The target was an HPt domain-containing protein from Bdellovibrio.

Target sequence: MSGMTVPLDAKQKYLSRRLAELAKIQEMAHAPDWEFVIKVGHQIKGNAKTFEFPSLSHLGARLEEAGNVKDPHLLKDVCDELQANLESLNQNLTSSV

Starting nanobody, with both chains numbered sequentially: QVQLVESGGGLVQAGGSLRLSCTASGYTAIILDMAWYRQAPGKERELVAAINIFGSAKYADSVKGRFTISRDNTKNTVSLQMDSLKPEDTAVYYCNAEGLVLSSDDLEDFWGQGTQVTVSS

Computed backbone of the complex, before any changes:
Amino acid sequence: MSGMTVPLDAKQKYLSRRLAELAKIQEMAHAPDWEFVIKVGHQIKGNAKTFEFPSLSHLGARLEEAGNVKDPHLLKDVCDELQANLESLNQNLTSSV
Amino acid sequence: QVQLVESGGGLVQAGGSLRLSCTASGYTAIILDMAWYRQAPGKERELVAAINIFGSAKYADSVKGRFTISRDNTKNTVSLQMDSLKPEDTAVYYCNAEGLVLSSDDLEDFWGQGTQVTVSS
Repeated sequence: MSGMTVPLDAKQKYLSRRLAELAKIQEMAHAPDWEFVIKVGHQIKGNAKTFEFPSLSHLGARLEEAGNVKDPHLLKDVCDELQANLESLNQNLTSSV
Repeated sequence: QVQLVESGGGLVQAGGSLRLSCTASGYTAIILDMAWYRQAPGKERELVAAINIFGSAKYADSVKGRFTISRDNTKNTVSLQMDSLKPEDTAVYYCNAEGLVLSSDDLEDFWGQGTQVTVSS
């Protein structure tokens, strides 16, 4: 285990990846790819804290749940909240630089 | 696979402007960072500008203040506005995209075939 902080560029790439995946999920909202939703949710749940974004972990779990139950209302609510959080976290990173 | 198609190159006099455009297509990858590189005869390919999905851009020192990169995430299109062009900007310009390949969950770089920009003195 490393005591090193995560580099800024790695944190920025993490957020960029998650926003791009979210955009794809939202494009398919009328006929969702539930396996992809589960995969993305599971990854965020499992690794967001490691990238120093602990606030995203519960959203990852909710996204995974939306995929497991195939609930389009939960999916929309989680995606809206996740998008807002990703944008806010990215703004905080660029403001601190 | 992701395909990148560049357009907008050509011949222009020094001090002039050109706008390059590039569209990424392909449903097998999610596009993350997009960039423009250039290669002049006898030189190594160099980064000109890059932009992430949030719109944060970075530039080579030689083009700062003259070139502006932008993107349209809904179309996966990246553009490079090139103002105050110099003969030293003459090169083949290549579109680059970093994409997440869905089948392998790996990041890969994808390249266009390039578009010629020639700046005459």

All structures and binding effects here were computed rather than measured, and may be mistaken.

We began with Leu102Phe in the binder's CDR3, where the leucine rested against the target's Phe36. The calculation strongly disfavored it and gave no reliable complex. Perhaps the rigid ring needed more room than the leucine.

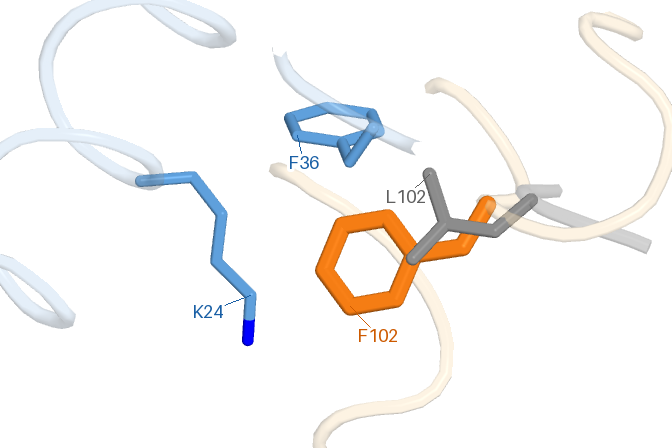
Leu102Phe is shown near Lys24 and Phe36, with the old side chain gray, the new one orange and target residues blue. The close-ups each come from a single predicted structure, whose polar contacts are dashed; the text goes by what most predictions agree on, which may be fewer bonds.

Next came Tyr27Asp in CDR1 with Leu100Trp in CDR3. The tyrosine had grazed the target's Lys24, while the leucine lay against Arg17 and Glu21. The predicted loss was large, with no dependable pose. Tryptophan may have crowded the interface, but either replacement could have been responsible.

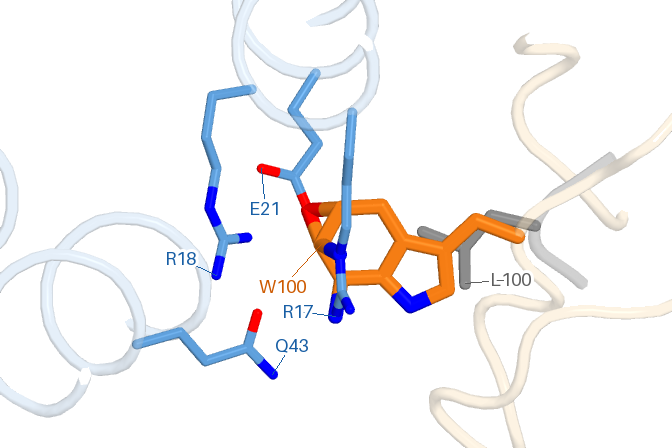
Leu100Trp is shown with target Arg17, Arg18, Glu21 and Gln43.

Leu32Ala shortened a CDR1 side chain that leaned on the target's Arg17. This design outperformed the start in silico and became the baseline. The alanine only brushed Ser16 and Ala20, but the binder shifted: its Asp33 gained a hydrogen bond to Ser16, its Phe54 reached Leu86, and its Ile30 traded Glu21 and Phe36 for Ala23. Removing bulk probably let the neighbors settle better.

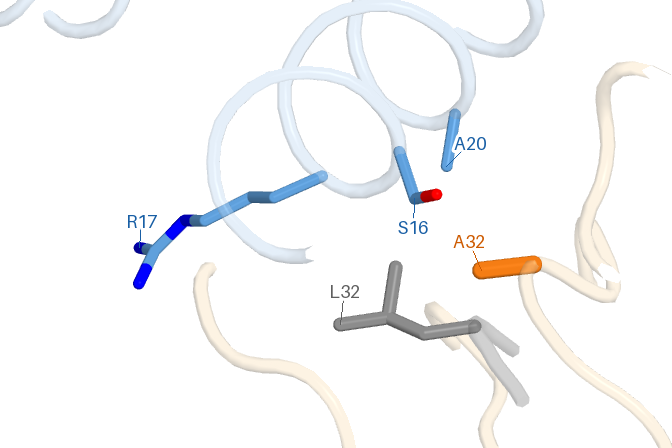
Leu32Ala is shown with target Ser16, Arg17 and Ala20.

Ala32Asn then altered that lightly touching alanine, alongside Lys58Tyr in CDR2, where the lysine formed a salt bridge with the target's Asp9. By the model, binding became far less likely, and no placement was trustworthy. Renewed bulk at 32 or the missing charge at 58 could have explained it.

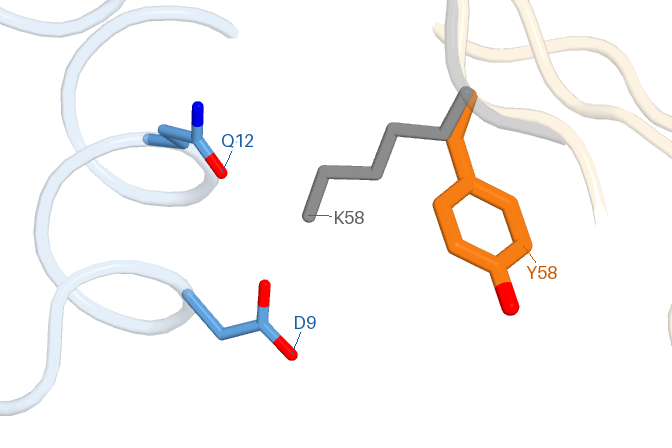
Lys58Tyr is overlaid on the earlier pose near target Asp9 and Gln12.

Asp33Ile and Leu100Ile followed. The aspartate paired with the target's Lys13 and hydrogen-bonded to Ser16; the leucine by now touched Glu21 and Lys24. The design underperformed the baseline in silico. In a shifted pose, Ile33 merely skimmed Ser16 and Asn90, while Ile100 met Arg17, Ala20 and Glu21. Losing the acid's polar interactions was a plausible cause.

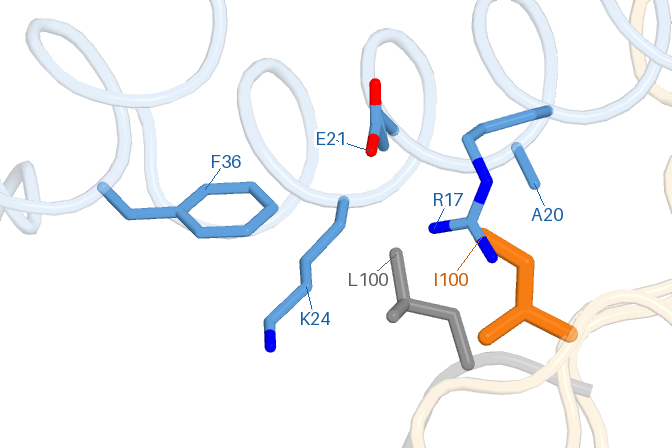
Leu100Ile is shown with target Arg17, Ala20, Glu21, Lys24 and Phe36.

In CDR3, Asp105Glu was combined with Leu107Ile. The aspartate touched the target's Phe36, formed a salt bridge with Lys39 and made a backbone hydrogen bond with Arg17, against which the leucine also packed. A much weaker binder was expected, and its position was uncertain. Both replacements preserved chemistry, suggesting that length or branching mattered.

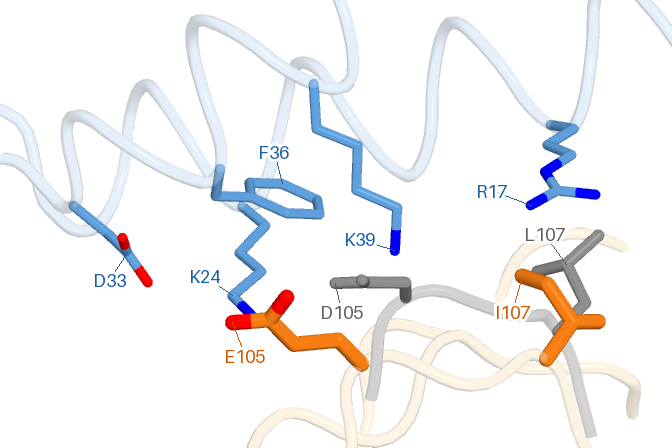
Asp105Glu and Leu107Ile are shown with the target's Arg17, Lys24, Asp33, Phe36 and Lys39.

Asp33Glu lengthened the acid bonded to the target's Lys13 and Ser16, while Ser56Thr altered a CDR2 serine hydrogen-bonded to Asn90. The calculation favored the pair, making it the baseline. Glu33 kept the salt bridge, and the binder's Asn52 took over the bond to Ser16. Thr56 retained Asn90 and also touched Thr94. Its extra methyl may have helped, though neither replacement was tested alone.

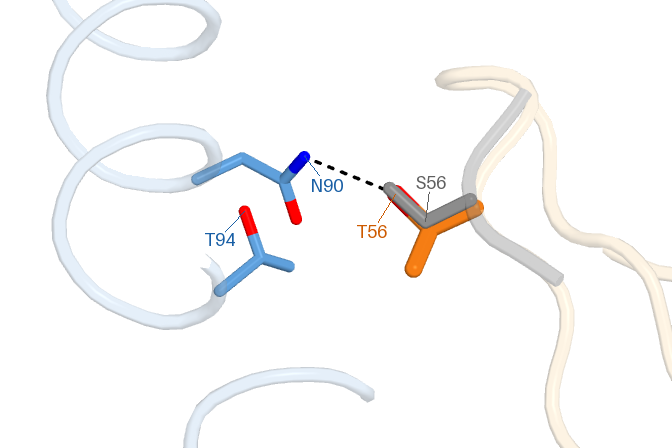
Ser56Thr is shown with target Asn90 and Thr94.

Val101Asp and Ser104Asp placed acids in CDR3 near the target's Lys24, which the valine grazed and the serine engaged through a backbone hydrogen bond. The result was a predicted loss. Both aspartates made backbone hydrogen bonds with Lys24, but no salt bridge, so the charges may have cost desolvation for little return.

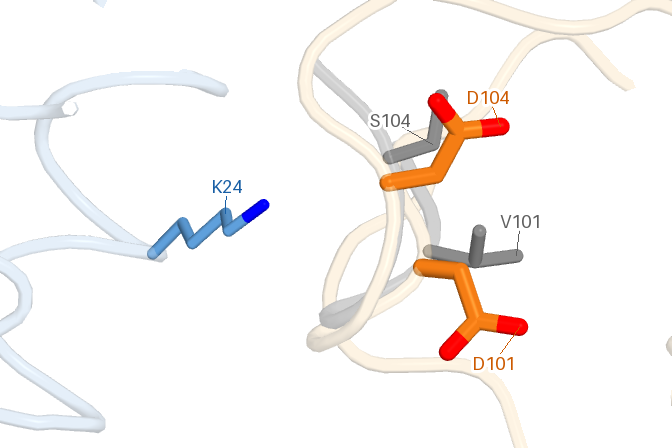
Val101Asp and Ser104Asp are shown with target Lys24.

Another design paired Ser104Asp with Leu107Val, changing the residues beside the target's Lys24 and Arg17, respectively. It underperformed severely in silico, without a credible pose. Valine may have been too short to cover the arginine, although the aspartate remained suspect too.

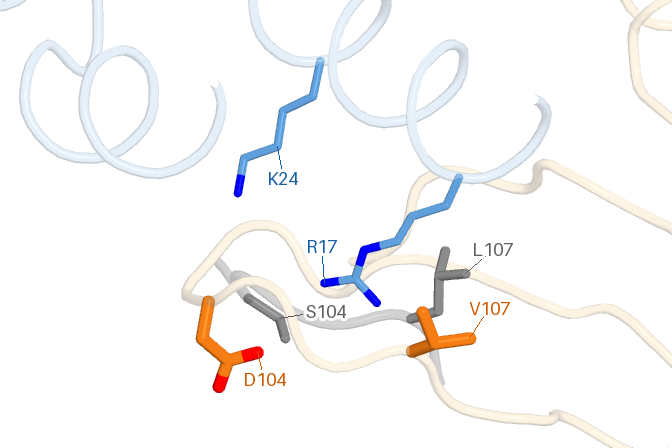
Ser104Asp and Leu107Val are overlaid on the earlier pose near target Arg17 and Lys24.

Phe54Lys came with Asp106Asn. The CDR2 phenylalanine nestled among the target's Leu15, Ser16, Leu19, Leu86, Glu87 and Asn90, and the CDR3 aspartate paired with Arg17. The model judged binding much less likely and could not place the binder reliably. A charge probably suited the leucine-rich patch poorly, though an acid was removed as well.

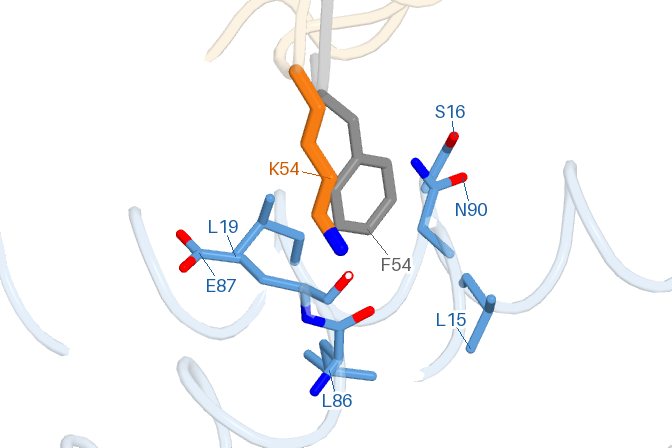
Phe54Lys is overlaid on the earlier pose among target Leu15, Ser16, Leu19, Leu86, Glu87 and Asn90.

Leu107Arg, by itself, replaced the leucine lying on the target's Arg17. A large predicted loss followed. The arginines sat close together, and the binder's Leu100, Leu102 and Ser104 lost contacts with Lys24. Repulsion between like charges probably disturbed the loop.

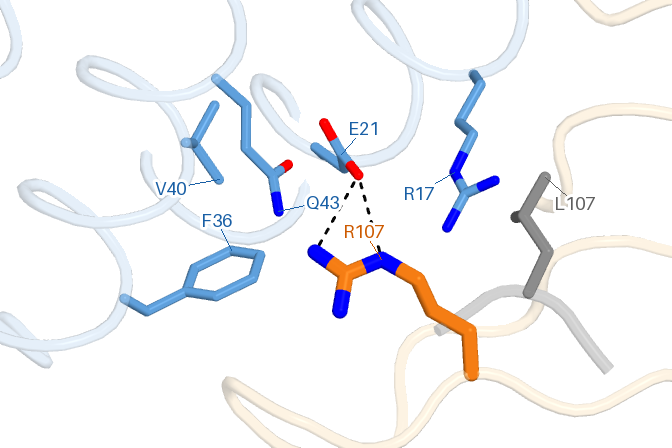
Leu107Arg is shown with target Arg17, Glu21, Phe36, Val40 and Gln43.

Asn52Asp and Leu100Arg changed the CDR2 asparagine bonded to the target's Ser16 and the leucine against Glu21 and Lys24. The calculation heavily disfavored them, leaving the pose unresolved. Either new charge might have been hard to accommodate at the interface.

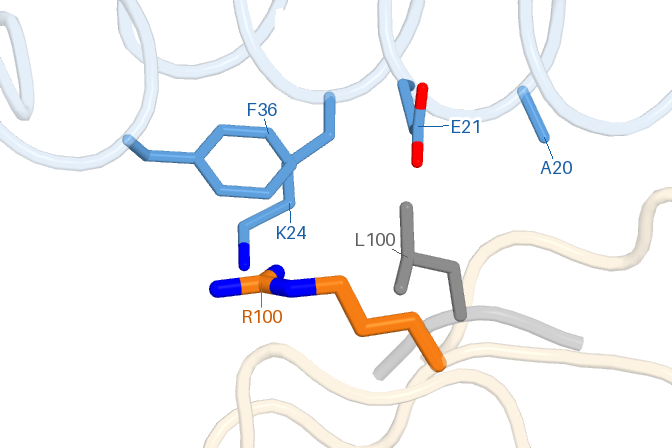
Leu100Arg is overlaid on the earlier pose near target Ala20, Glu21, Lys24 and Phe36.

Glu98Asp shortened a CDR3 acid paired with the target's Lys13, and Ser104Gln enlarged the serine with the backbone bond to Lys24. This design was expected to bind far more weakly. Gln104 kept that bond, whereas Asp98 made no lasting contact. Its shorter reach may have contributed, but the replacements could not be separated.

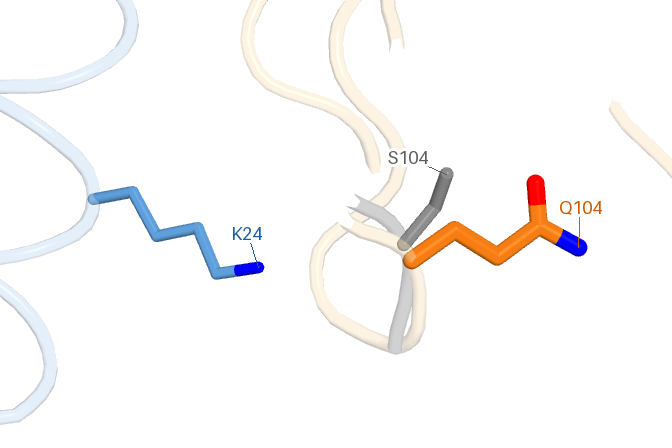
Ser104Gln is shown with target Lys24.

Asp106Tyr exchanged the acid paired with the target's Arg17 for an aromatic ring. The prediction was essentially unchanged, and the baseline stayed. Tyr106 hydrogen-bonded to Lys39, while the binder's Glu98 lost its salt bridge to Lys13. The new bond may have compensated; neither lost salt bridge seemed indispensable.

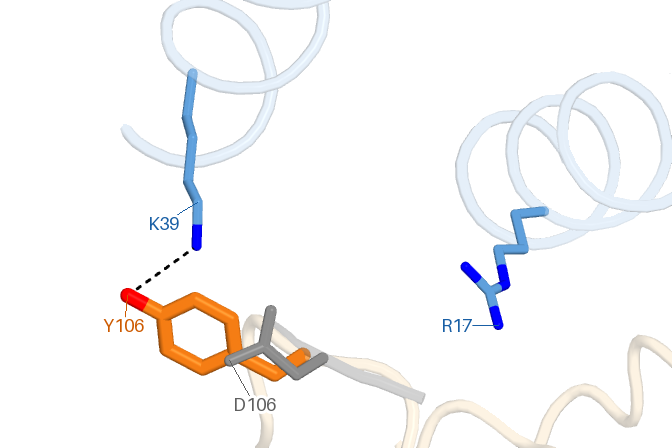
Asp106Tyr is shown with target Arg17 and Lys39.

Phe54Tyr and Leu107Trp enlarged the residues on the target's leucine-rich patch and Arg17, respectively. In silico, they fell far below the baseline, with no convincing arrangement. The hydroxyl or the bulky indole may have spoiled a close fit.

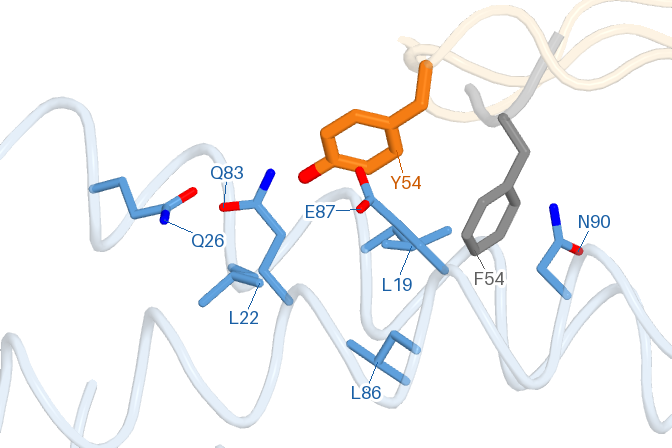
Phe54Tyr is shown with target Leu19, Leu22, Gln26, Gln83, Leu86, Glu87 and Asn90.

Phe54Pro alone removed the ring from the target's Leu15, Leu19 and Leu86. Binding was much less likely by the model, which found no secure pose. Proline probably left the patch uncovered and may also have distorted CDR2.

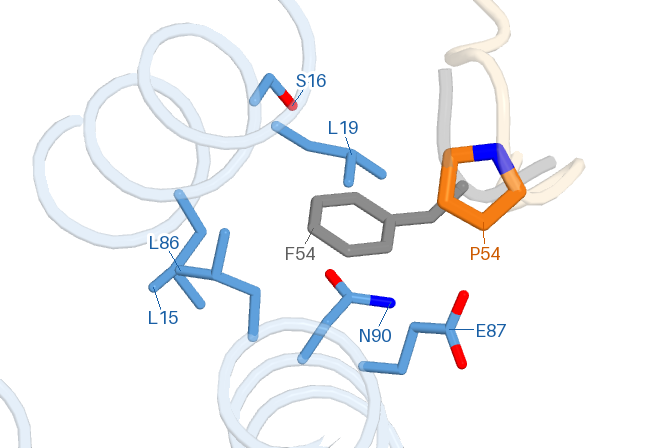
Phe54Pro is overlaid on the earlier pose among target Leu15, Ser16, Leu19, Leu86, Glu87 and Asn90.

Asp105Ala trimmed the residue that touched the target's Phe36 and paired with Lys39. The calculation disfavored it sharply. Alanine still touched both, but without the salt bridge, suggesting that this position benefited from a polar interaction.

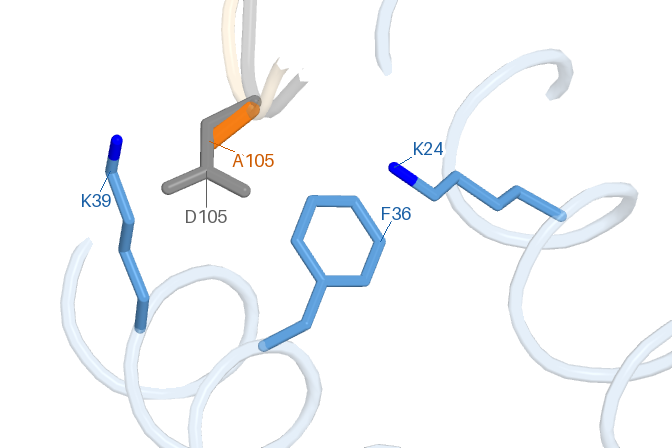
Asp105Ala is shown with target Lys24, Phe36 and Lys39.

Leu100Ser and Asp105Thr replaced the leucine against the target's Glu21 and Lys24 and the aspartate beside Phe36 and Lys39. The pair brought a predicted gain and became the baseline. Ser100 had no steady contact, while Thr105 packed against Lys39 and Gln43, hydrogen-bonded to Gln43 and made a backbone bond with Arg17. The binder shifted, and the backbone bonds with Lys24 passed from its Leu102 and Ser104 to its Tyr27 and Ala29. Threonine's hydroxyl may have made up for the salt bridge, or the smaller serine may have allowed a better fit.

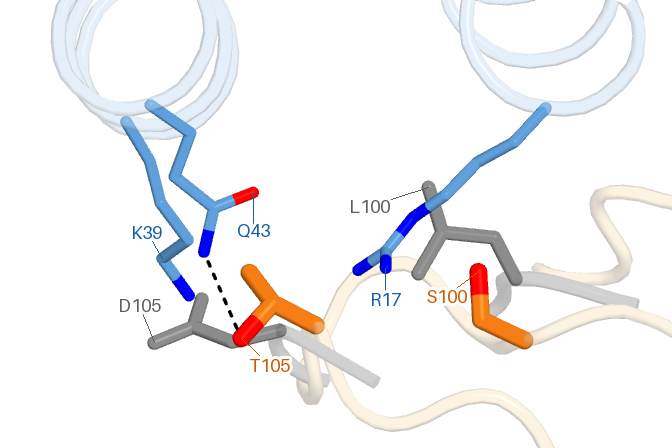
Leu100Ser and Asp105Thr are shown near target Arg17, Lys39 and Gln43, with the old binder overlaid on the new pose.

That design was the best overall, carrying Leu32Ala, Asp33Glu, Ser56Thr, Leu100Ser and Asp105Thr. It far outperformed the start in silico, with a confidently modelled interface.

Final sequence: QVQLVESGGGLVQAGGSLRLSCTASGYTAIIAEMAWYRQAPGKERELVAAINIFGTAKYADSVKGRFTISRDNTKNTVSLQMDSLKPEDTAVYYCNAEGSVLSSTDLEDFWGQGTQVTVSS

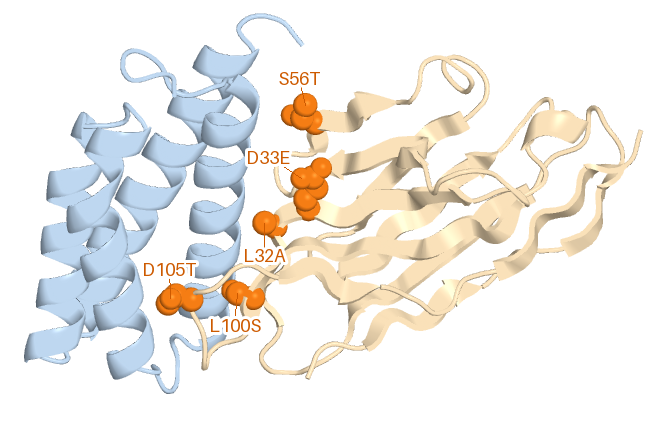
The final complex is shown with the target pale blue, the binder pale orange and side chains differing from the start as orange spheres.

For this helical target, the predictions favored nonpolar contacts bordered by polar ones. The binder's Phe54 covered the target's Leu15, Leu19 and Leu86, with Ile53 alongside. Its Ile30 and Leu102 met Phe36, and Leu107 lay on Arg17. The calculation preferred a small residue at binder position 32 and, within paired replacements, glutamates at 33 and 98 facing Lys13, threonine at 56, serine at 100 and a short hydrogen-bonding side chain at 105.

The predictions argued against proline at 54, phenylalanine at 102, alanine at 105 and positive charge at 107. Less certainly, since those changes came in pairs, they also discouraged other departures from Phe54 and Leu107, bulk at 100 and added acids near the target's Lys24.